# Side-chain changes in a nanobody designed against a MerR-family regulator

The target was a MerR-family transcriptional regulator from *Thermobaculum terrenum*, possibly represented by a single domain. Its site was largely helical, a hydrophobic patch rich in leucine and valine, accompanied by arginines, acidic residues and a short loop.

Target sequence: MDQDKRLTYYRIETASQVVGMPPATIRYYARVGLVRTRREGREELLDEQEIARLRRIRRLREDLGINTAGVEVVMRLLDELESLRARLAETR

Starting nanobody (VHH): EVQLVESGGGLVQAGGSLRLFCAASGFDDDYLFTAWLRQAPGKRREWVALILRGGNTLYADSVKDRFTISRDNAKNTVSLQMNSLKPEDTAIYFCARLYPNNQVLWGQGTQVTVSS

Residues were numbered sequentially along each chain, without an antibody numbering scheme. Every structure and effect on binding was computed rather than measured.

In the starting model, the nanobody's CDR1 and CDR2 loops covered the hydrophobic patch, and CDR3 lay against target Arg56 and Arg59. Framework Leu37 and Trp106 contacted target Leu64, whose backbone was hydrogen-bonded to that of framework Trp47. Each design was made from, and compared with, the best so far, called the working design.

## 1. L58D

The CDR2 change L58D was predicted to be strongly deleterious. Leu58 had rested against target Val73, whereas the aspartate variant could not be placed with confidence. A charge beside this nonpolar surface was probably costly to strip of water.

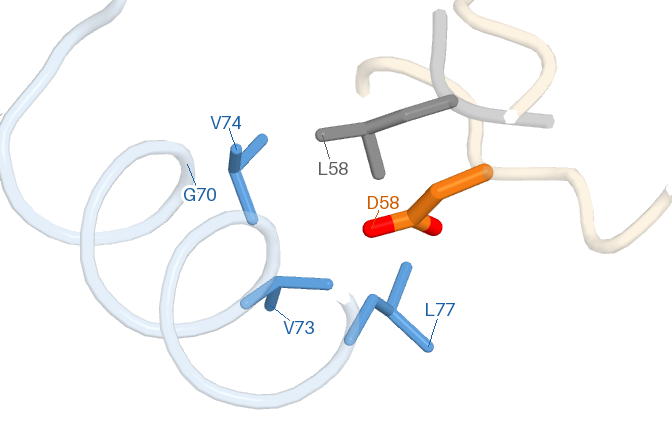
L58D near target Val73, Val74 and Leu77, with the old side chain in gray, the new in orange and target residues in blue. These views use one predicted model apiece and draw its polar contacts as dashes; a bond that most other predictions lack is treated as absent in the text.

## 2. F33M and L52S

Combining F33M in CDR1 with L52S in CDR2 was predicted to be very harmful. Phe33 had contacted target Leu60, Leu64 and Leu78, and Leu52 had covered target Leu77 and Leu78. No reliable complex emerged afterwards. Loss of hydrophobic cover was a plausible cause, although neither change was tested alone.

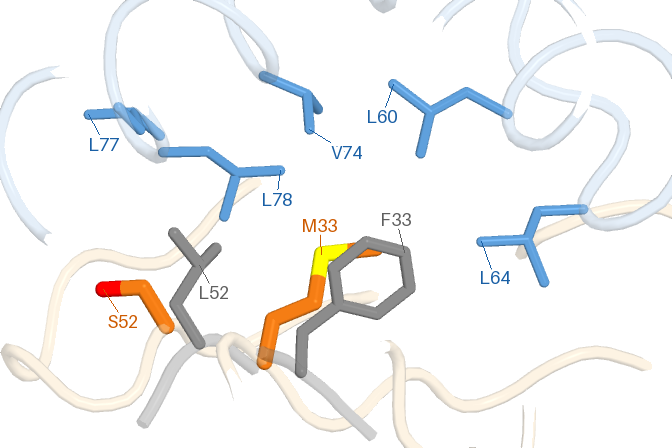
F33M and L52S with target Leu60, Leu64, Leu77 and Leu78.

## 3. V104I

V104I, in CDR3, was predicted to be beneficial and entered the working design. Valine had lain against target Arg59, while isoleucine met target Asp63 and Leu64. The extra carbon may have extended the nonpolar cluster that the framework formed around Leu64.

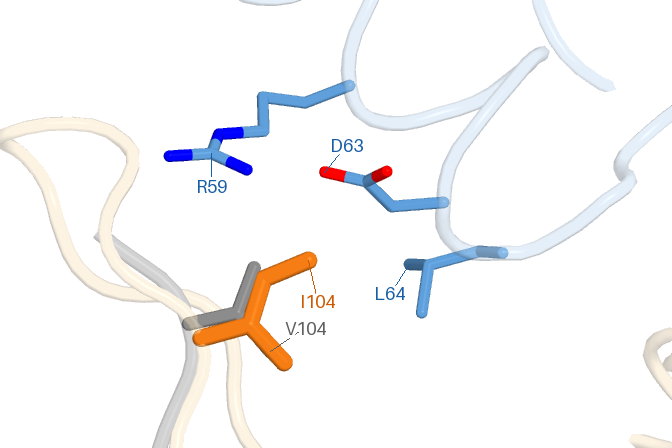
V104I beside target Arg59, Asp63 and Leu64.

## 4. F33W

Enlarging a CDR1 aromatic residue through F33W was predicted to be highly deleterious. In the working design, Phe33 sat against target Leu60 and Leu64, but tryptophan left the binding arrangement uncertain. Its double ring was probably too bulky for the space.

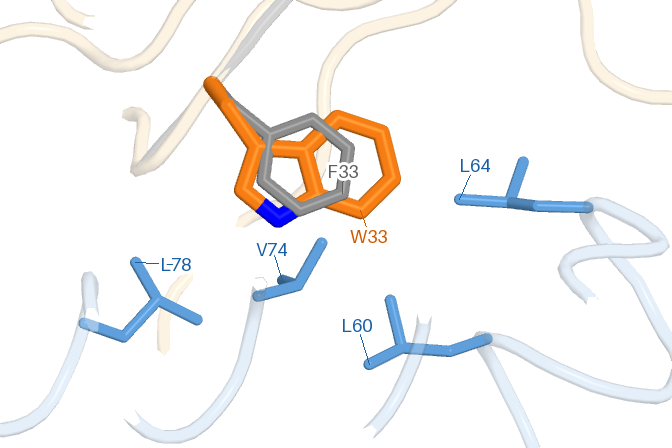
F33W laid onto the earlier design's pose, with target Leu60, Leu64, Val74 and Leu78.

## 5. N102M

In CDR3, N102M was predicted to be severely harmful. Asn102 had lain along target Arg56 and hydrogen-bonded to it, while its backbone bonded to target Arg59. The variant yielded no dependable placement, perhaps because methionine lacks the amide oxygen that readily accepts a hydrogen bond from arginine.

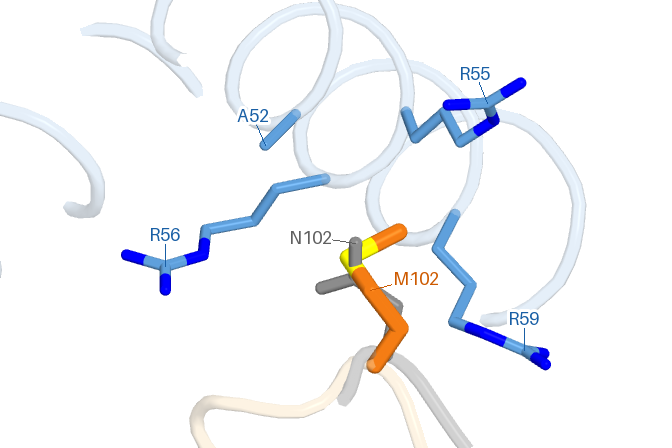
N102M among target Ala52, Arg55, Arg56 and Arg59.

## 6. N56S, Y99F and N102Q

Together, N56S in CDR2 and Y99F and N102Q in CDR3 were predicted to be deleterious. Ser56 still touched target Leu77, and Gln102 preserved the bonds to target Arg56 and Arg59. Phe99 lost only the tyrosine's marginal contact with Arg56. Such similar contacts did not explain the decline.

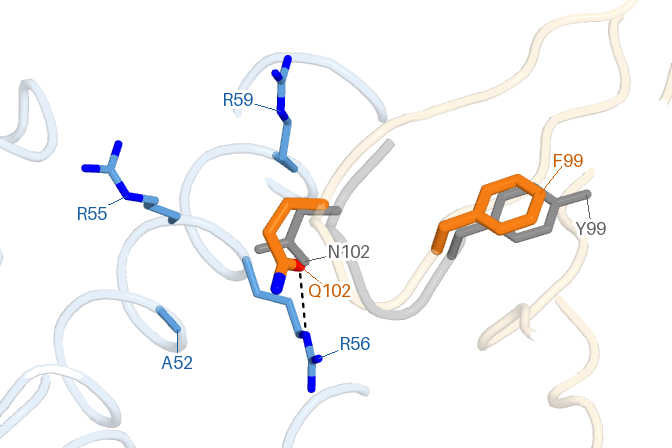
N102Q and Y99F with target Ala52, Arg56 and Arg59.

## 7. L50G and N56H

The CDR2 pair L50G and N56H was predicted to be neutral and was not retained. Glycine gave up Leu50's glancing contacts with target Ile66 and Val74, while His56, like the asparagine, lay against target Leu77. The backbone bond between binder Trp47 and target Leu64 also disappeared, without an evident net cost.

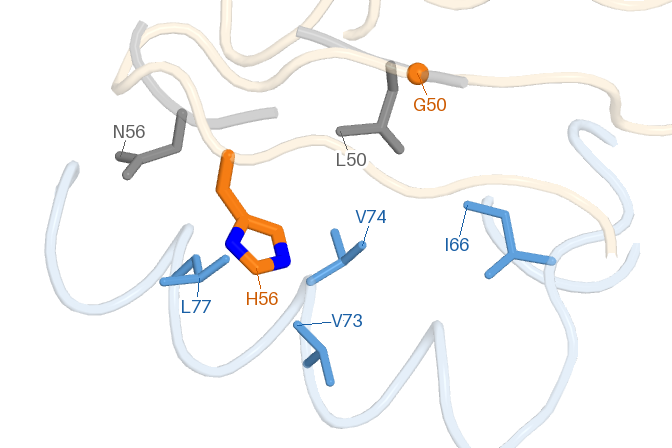
N56H and L50G near target Ile66, Val74 and Leu77.

## 8. L32I and F33I

Introducing L32I and F33I into CDR1 was predicted to be harmless, though it brought no gain and was not kept. Ile32 retained target Leu78 and added Arg56, while position 33 exchanged target Leu60 and Leu64 for Leu78. Binder Trp47 and Leu50 gained contacts with target Gly65 and Ile66, respectively, and binder Leu58 shifted from target Val73 to Gly70. The hydrophobic surfaces apparently allowed an alternative fit.

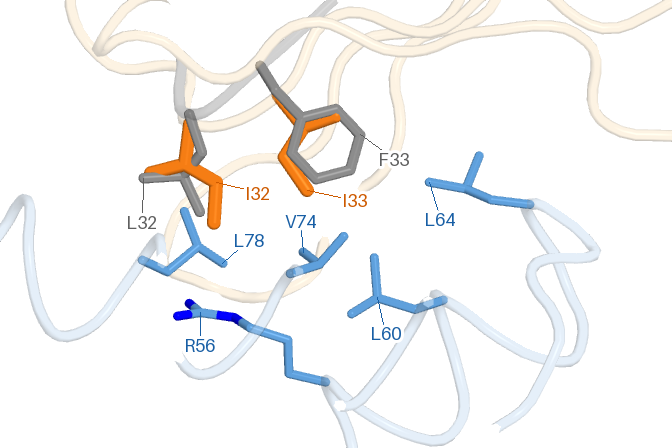
F33I and L32I with target Arg56, Leu60, Leu64 and Leu78.

## 9. L58F, N102W and I104N

A design carrying L58F in CDR2 with N102W and I104N in CDR3 was predicted to be strongly deleterious. Phe58 stayed on target Val73. Trp102 spread across target Arg56, Leu60, Met75 and Leu78, but both it and binder Pro100 now lacked hydrogen bonds to Arg56. Asn104 only grazed target Asp63 and Leu64. The added aromatic surface seemingly could not offset the lost bonds and isoleucine packing.

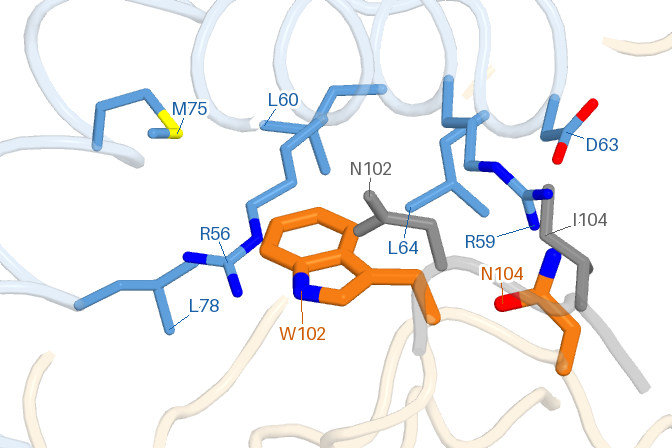
N102W and I104N with target Arg56, Leu60, Asp63, Leu64, Met75 and Leu78.

## 10. L98T

The single CDR3 change L98T was predicted to be very harmful. Leu98 had only brushed target Arg56 and Leu60, yet the threonine variant had no convincing docked position. Direct contacts explained little here, and the leucine may instead have supported the shape of the loop.

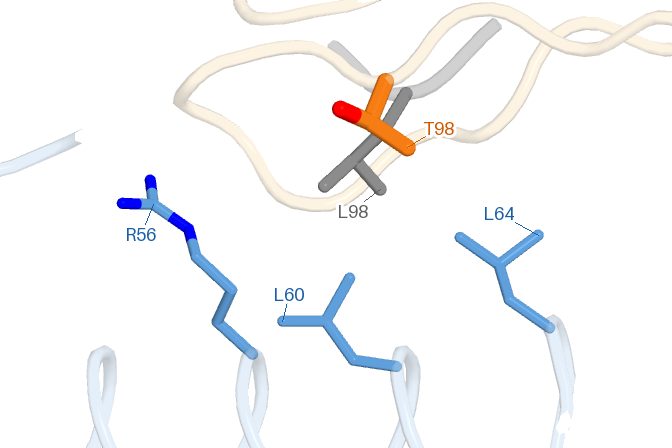
L98T near target Arg56, Leu60 and Leu64.

## 11. I104Y

Placing an aromatic ring in CDR3 with I104Y was predicted to be highly deleterious. Tyrosine kept target Leu64 and traded Asp63 for Arg59, while binder Trp47 gained packing against Leu64. These contacts did not account for so large a penalty, though the ring may have fitted less well than a compact aliphatic side chain.

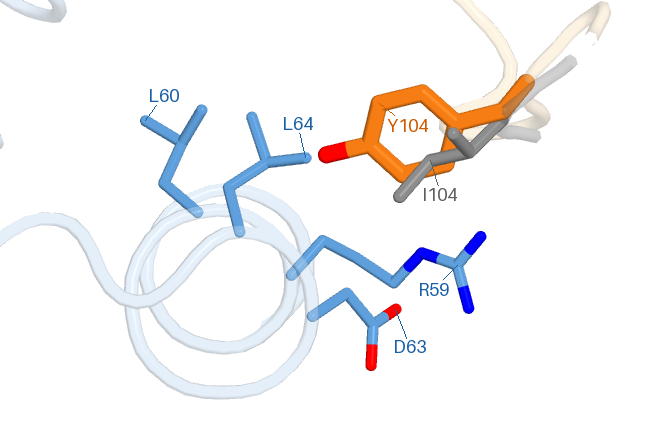
I104Y beside target Arg59, Asp63 and Leu64.

## 12. L32F and Y99N

L32F in CDR1, paired with Y99N in CDR3, was predicted to be harmful. Phe32 reached beyond target Leu78 to Arg56 and Glu82, whereas Asn99 lost the tyrosine's faint contact with Arg56. Binder Phe33, Trp47 and Leu58 gained packing, but Asn102 lost its hydrogen bond to target Arg56. That loss may have outweighed the broader contact.

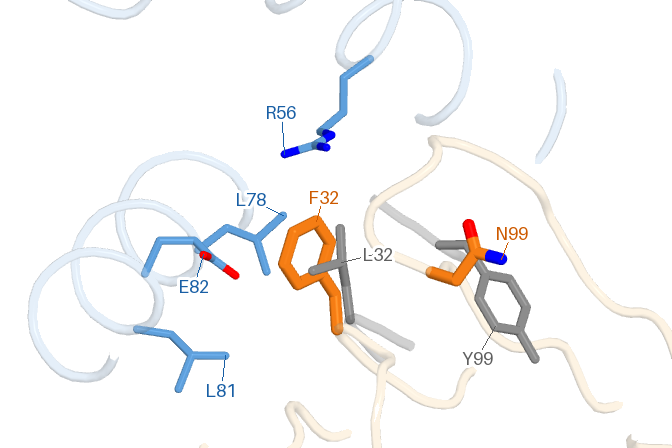
L32F and Y99N with target Arg56, Leu78 and Glu82.

## 13. L32F, L52V and I104Y

Changing all three CDRs through L32F, L52V and I104Y was predicted to be severely deleterious. Phe32 added target Arg56, Leu81 and Glu82, Tyr104 added target Arg59, and binder Asp30 formed a salt bridge with target Arg85. The shorter Val52 kept target Leu77 but lost Leu78. Since I104Y had fared very poorly alone, it was a likely contributor.

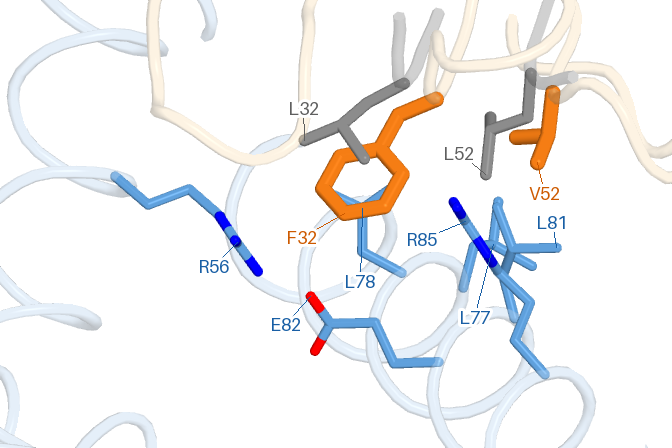
L32F and L52V among target Arg56, Leu77, Leu78, Leu81 and Glu82.

## 14. P100L

P100L in CDR3 was predicted to be neutral, leaving the working design as it was. Leucine preserved the proline's backbone hydrogen bond to target Arg56, and binder Phe33 gained contact with target Val74. An interaction made through the main chain presumably depended little on the side chain.

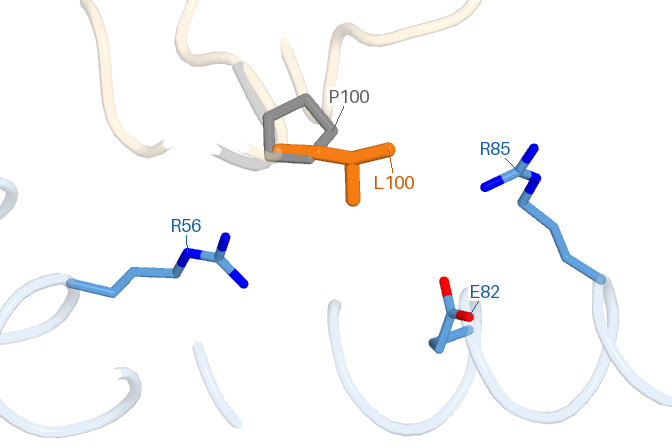
P100L with target Arg56, Glu82 and Arg85.

## 15. F33I, L52F and G54F

The combination of F33I in CDR1 with L52F and G54F in CDR2 was predicted to be deleterious. Ile33 again left target Leu60 and Leu64 for Leu78, and Phe52 added target Val74. Where Gly54 had scarcely reached target Leu81, phenylalanine covered Leu81 and Leu84, and binder Leu32 also met Leu81. The wider coverage did not help, and the contacts singled out no cause.

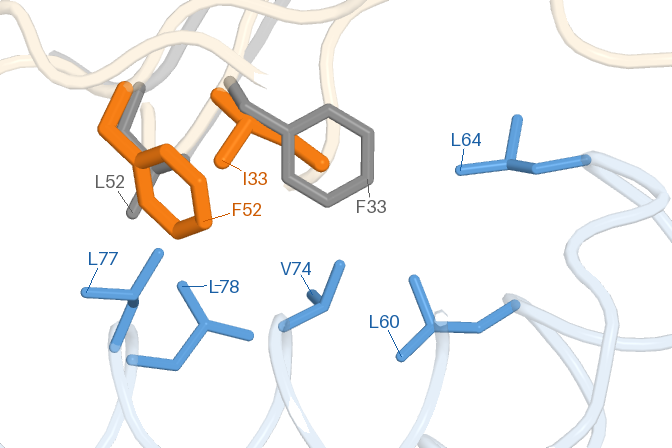
L52F and F33I with target Leu60, Leu64, Val74 and Leu78.

## 16. L32F and I104P

Joining L32F in CDR1 to I104P in CDR3 was predicted to be very harmful. Leu32 had contacted target Leu78, and Ile104 target Asp63 and Leu64, but no trustworthy complex was obtained for the variant. Proline restricts the backbone and removes its amide hydrogen, so it may have distorted CDR3, although its effect was not isolated.

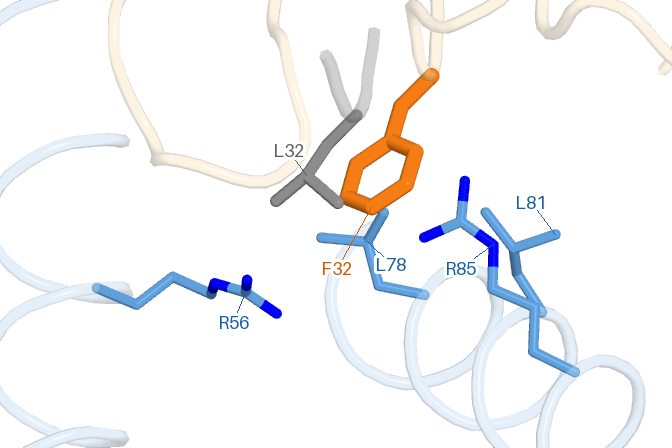
L32F near target Arg56, Leu78, Leu81 and Arg85.

## 17. R53T and Q103D

R53T in CDR2 and Q103D in CDR3 were jointly predicted to be helpful, and both were carried forward. Arg53 had held a positive charge close to target Arg85. Thr53 instead hydrogen-bonded to that arginine, as did the backbone of binder Tyr31. Asp103, like the glutamine, only skimmed target Arg59. Relief of repulsion was a plausible explanation, but both changes made the binder more negative near arginines, and either could have contributed.

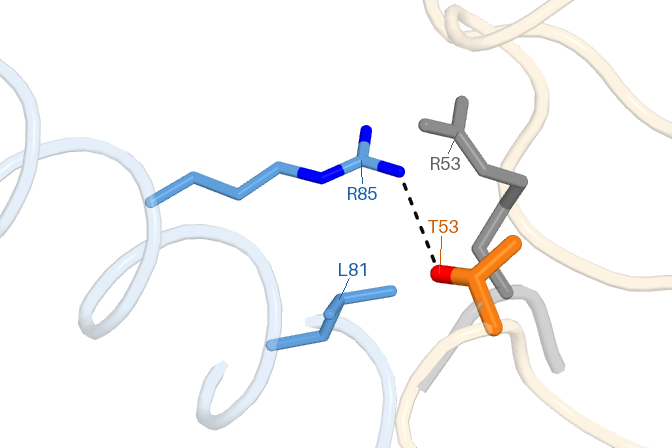
R53T beside target Leu81 and Arg85.

## 18. F33M, L52F and N56D

The set of F33M in CDR1 with L52F and N56D in CDR2 was predicted to be beneficial and was adopted. Met33 contacted target Val74 in place of Leu60, Leu64 and Leu78. Phe52 added Val74 while keeping target Leu77 and Leu78, and Asp56 remained against Leu77. Target Arg85 lost its bond to binder Thr53 but formed a salt bridge with Asp30, and binder Trp106 reached target Asp63.

F33M and L52F had each appeared in a poorer design, suggesting that their value depended on their neighbors. Flexible methionine may have accommodated the larger Phe52, though a contribution from N56D could not be separated.

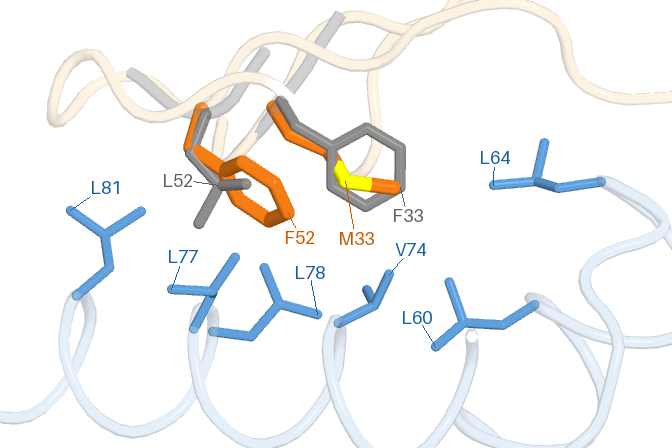
F33M and L52F with target Leu60, Leu64, Val74, Leu77 and Leu78.

## The resulting design and the target's preferences

Design 18 was the best overall and was predicted to bind far better than the starting nanobody. It carried F33M, L52F, R53T, N56D, Q103D and V104I.

Final sequence: EVQLVESGGGLVQAGGSLRLFCAASGFDDDYLMTAWLRQAPGKRREWVALIFTGGDTLYADSVKDRFTISRDNAKNTVSLQMNSLKPEDTAIYFCARLYPNNDILWGQGTQVTVSS

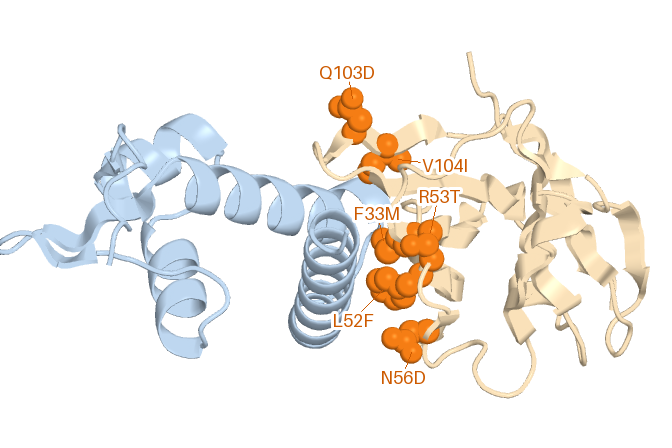
The whole final complex, with the target in pale blue, the binder in pale orange and side chains differing from the start as orange spheres.

The predictions favored well-fitted hydrophobic side chains over target Val73, Val74, Leu77 and Leu78, supplied by binder Leu32, Met33, Phe52 and Leu58. Position 33 also accepted phenylalanine or isoleucine in suitable surroundings. Around target Leu64, they favored isoleucine at binder position 104, alongside framework Leu37, Trp47 and Trp106, which were never varied.

At the arginines, the preferred models offered hydrogen-bond acceptors and negative charge. Binder Asn102 and the backbone at position 100 engaged target Arg56, while target Arg85 had Asp30 as a partner and an uncharged neighbor at binder position 53.

The clearest changes to avoid, each predicted to be strongly deleterious alone, were L58D, F33W, N102M, L98T and I104Y. Every design containing L32F also fared worse, though always with other changes present. Extra contact was no reliable guide, and the predictions favored packing that left the hydrogen bonds to target Arg56 intact.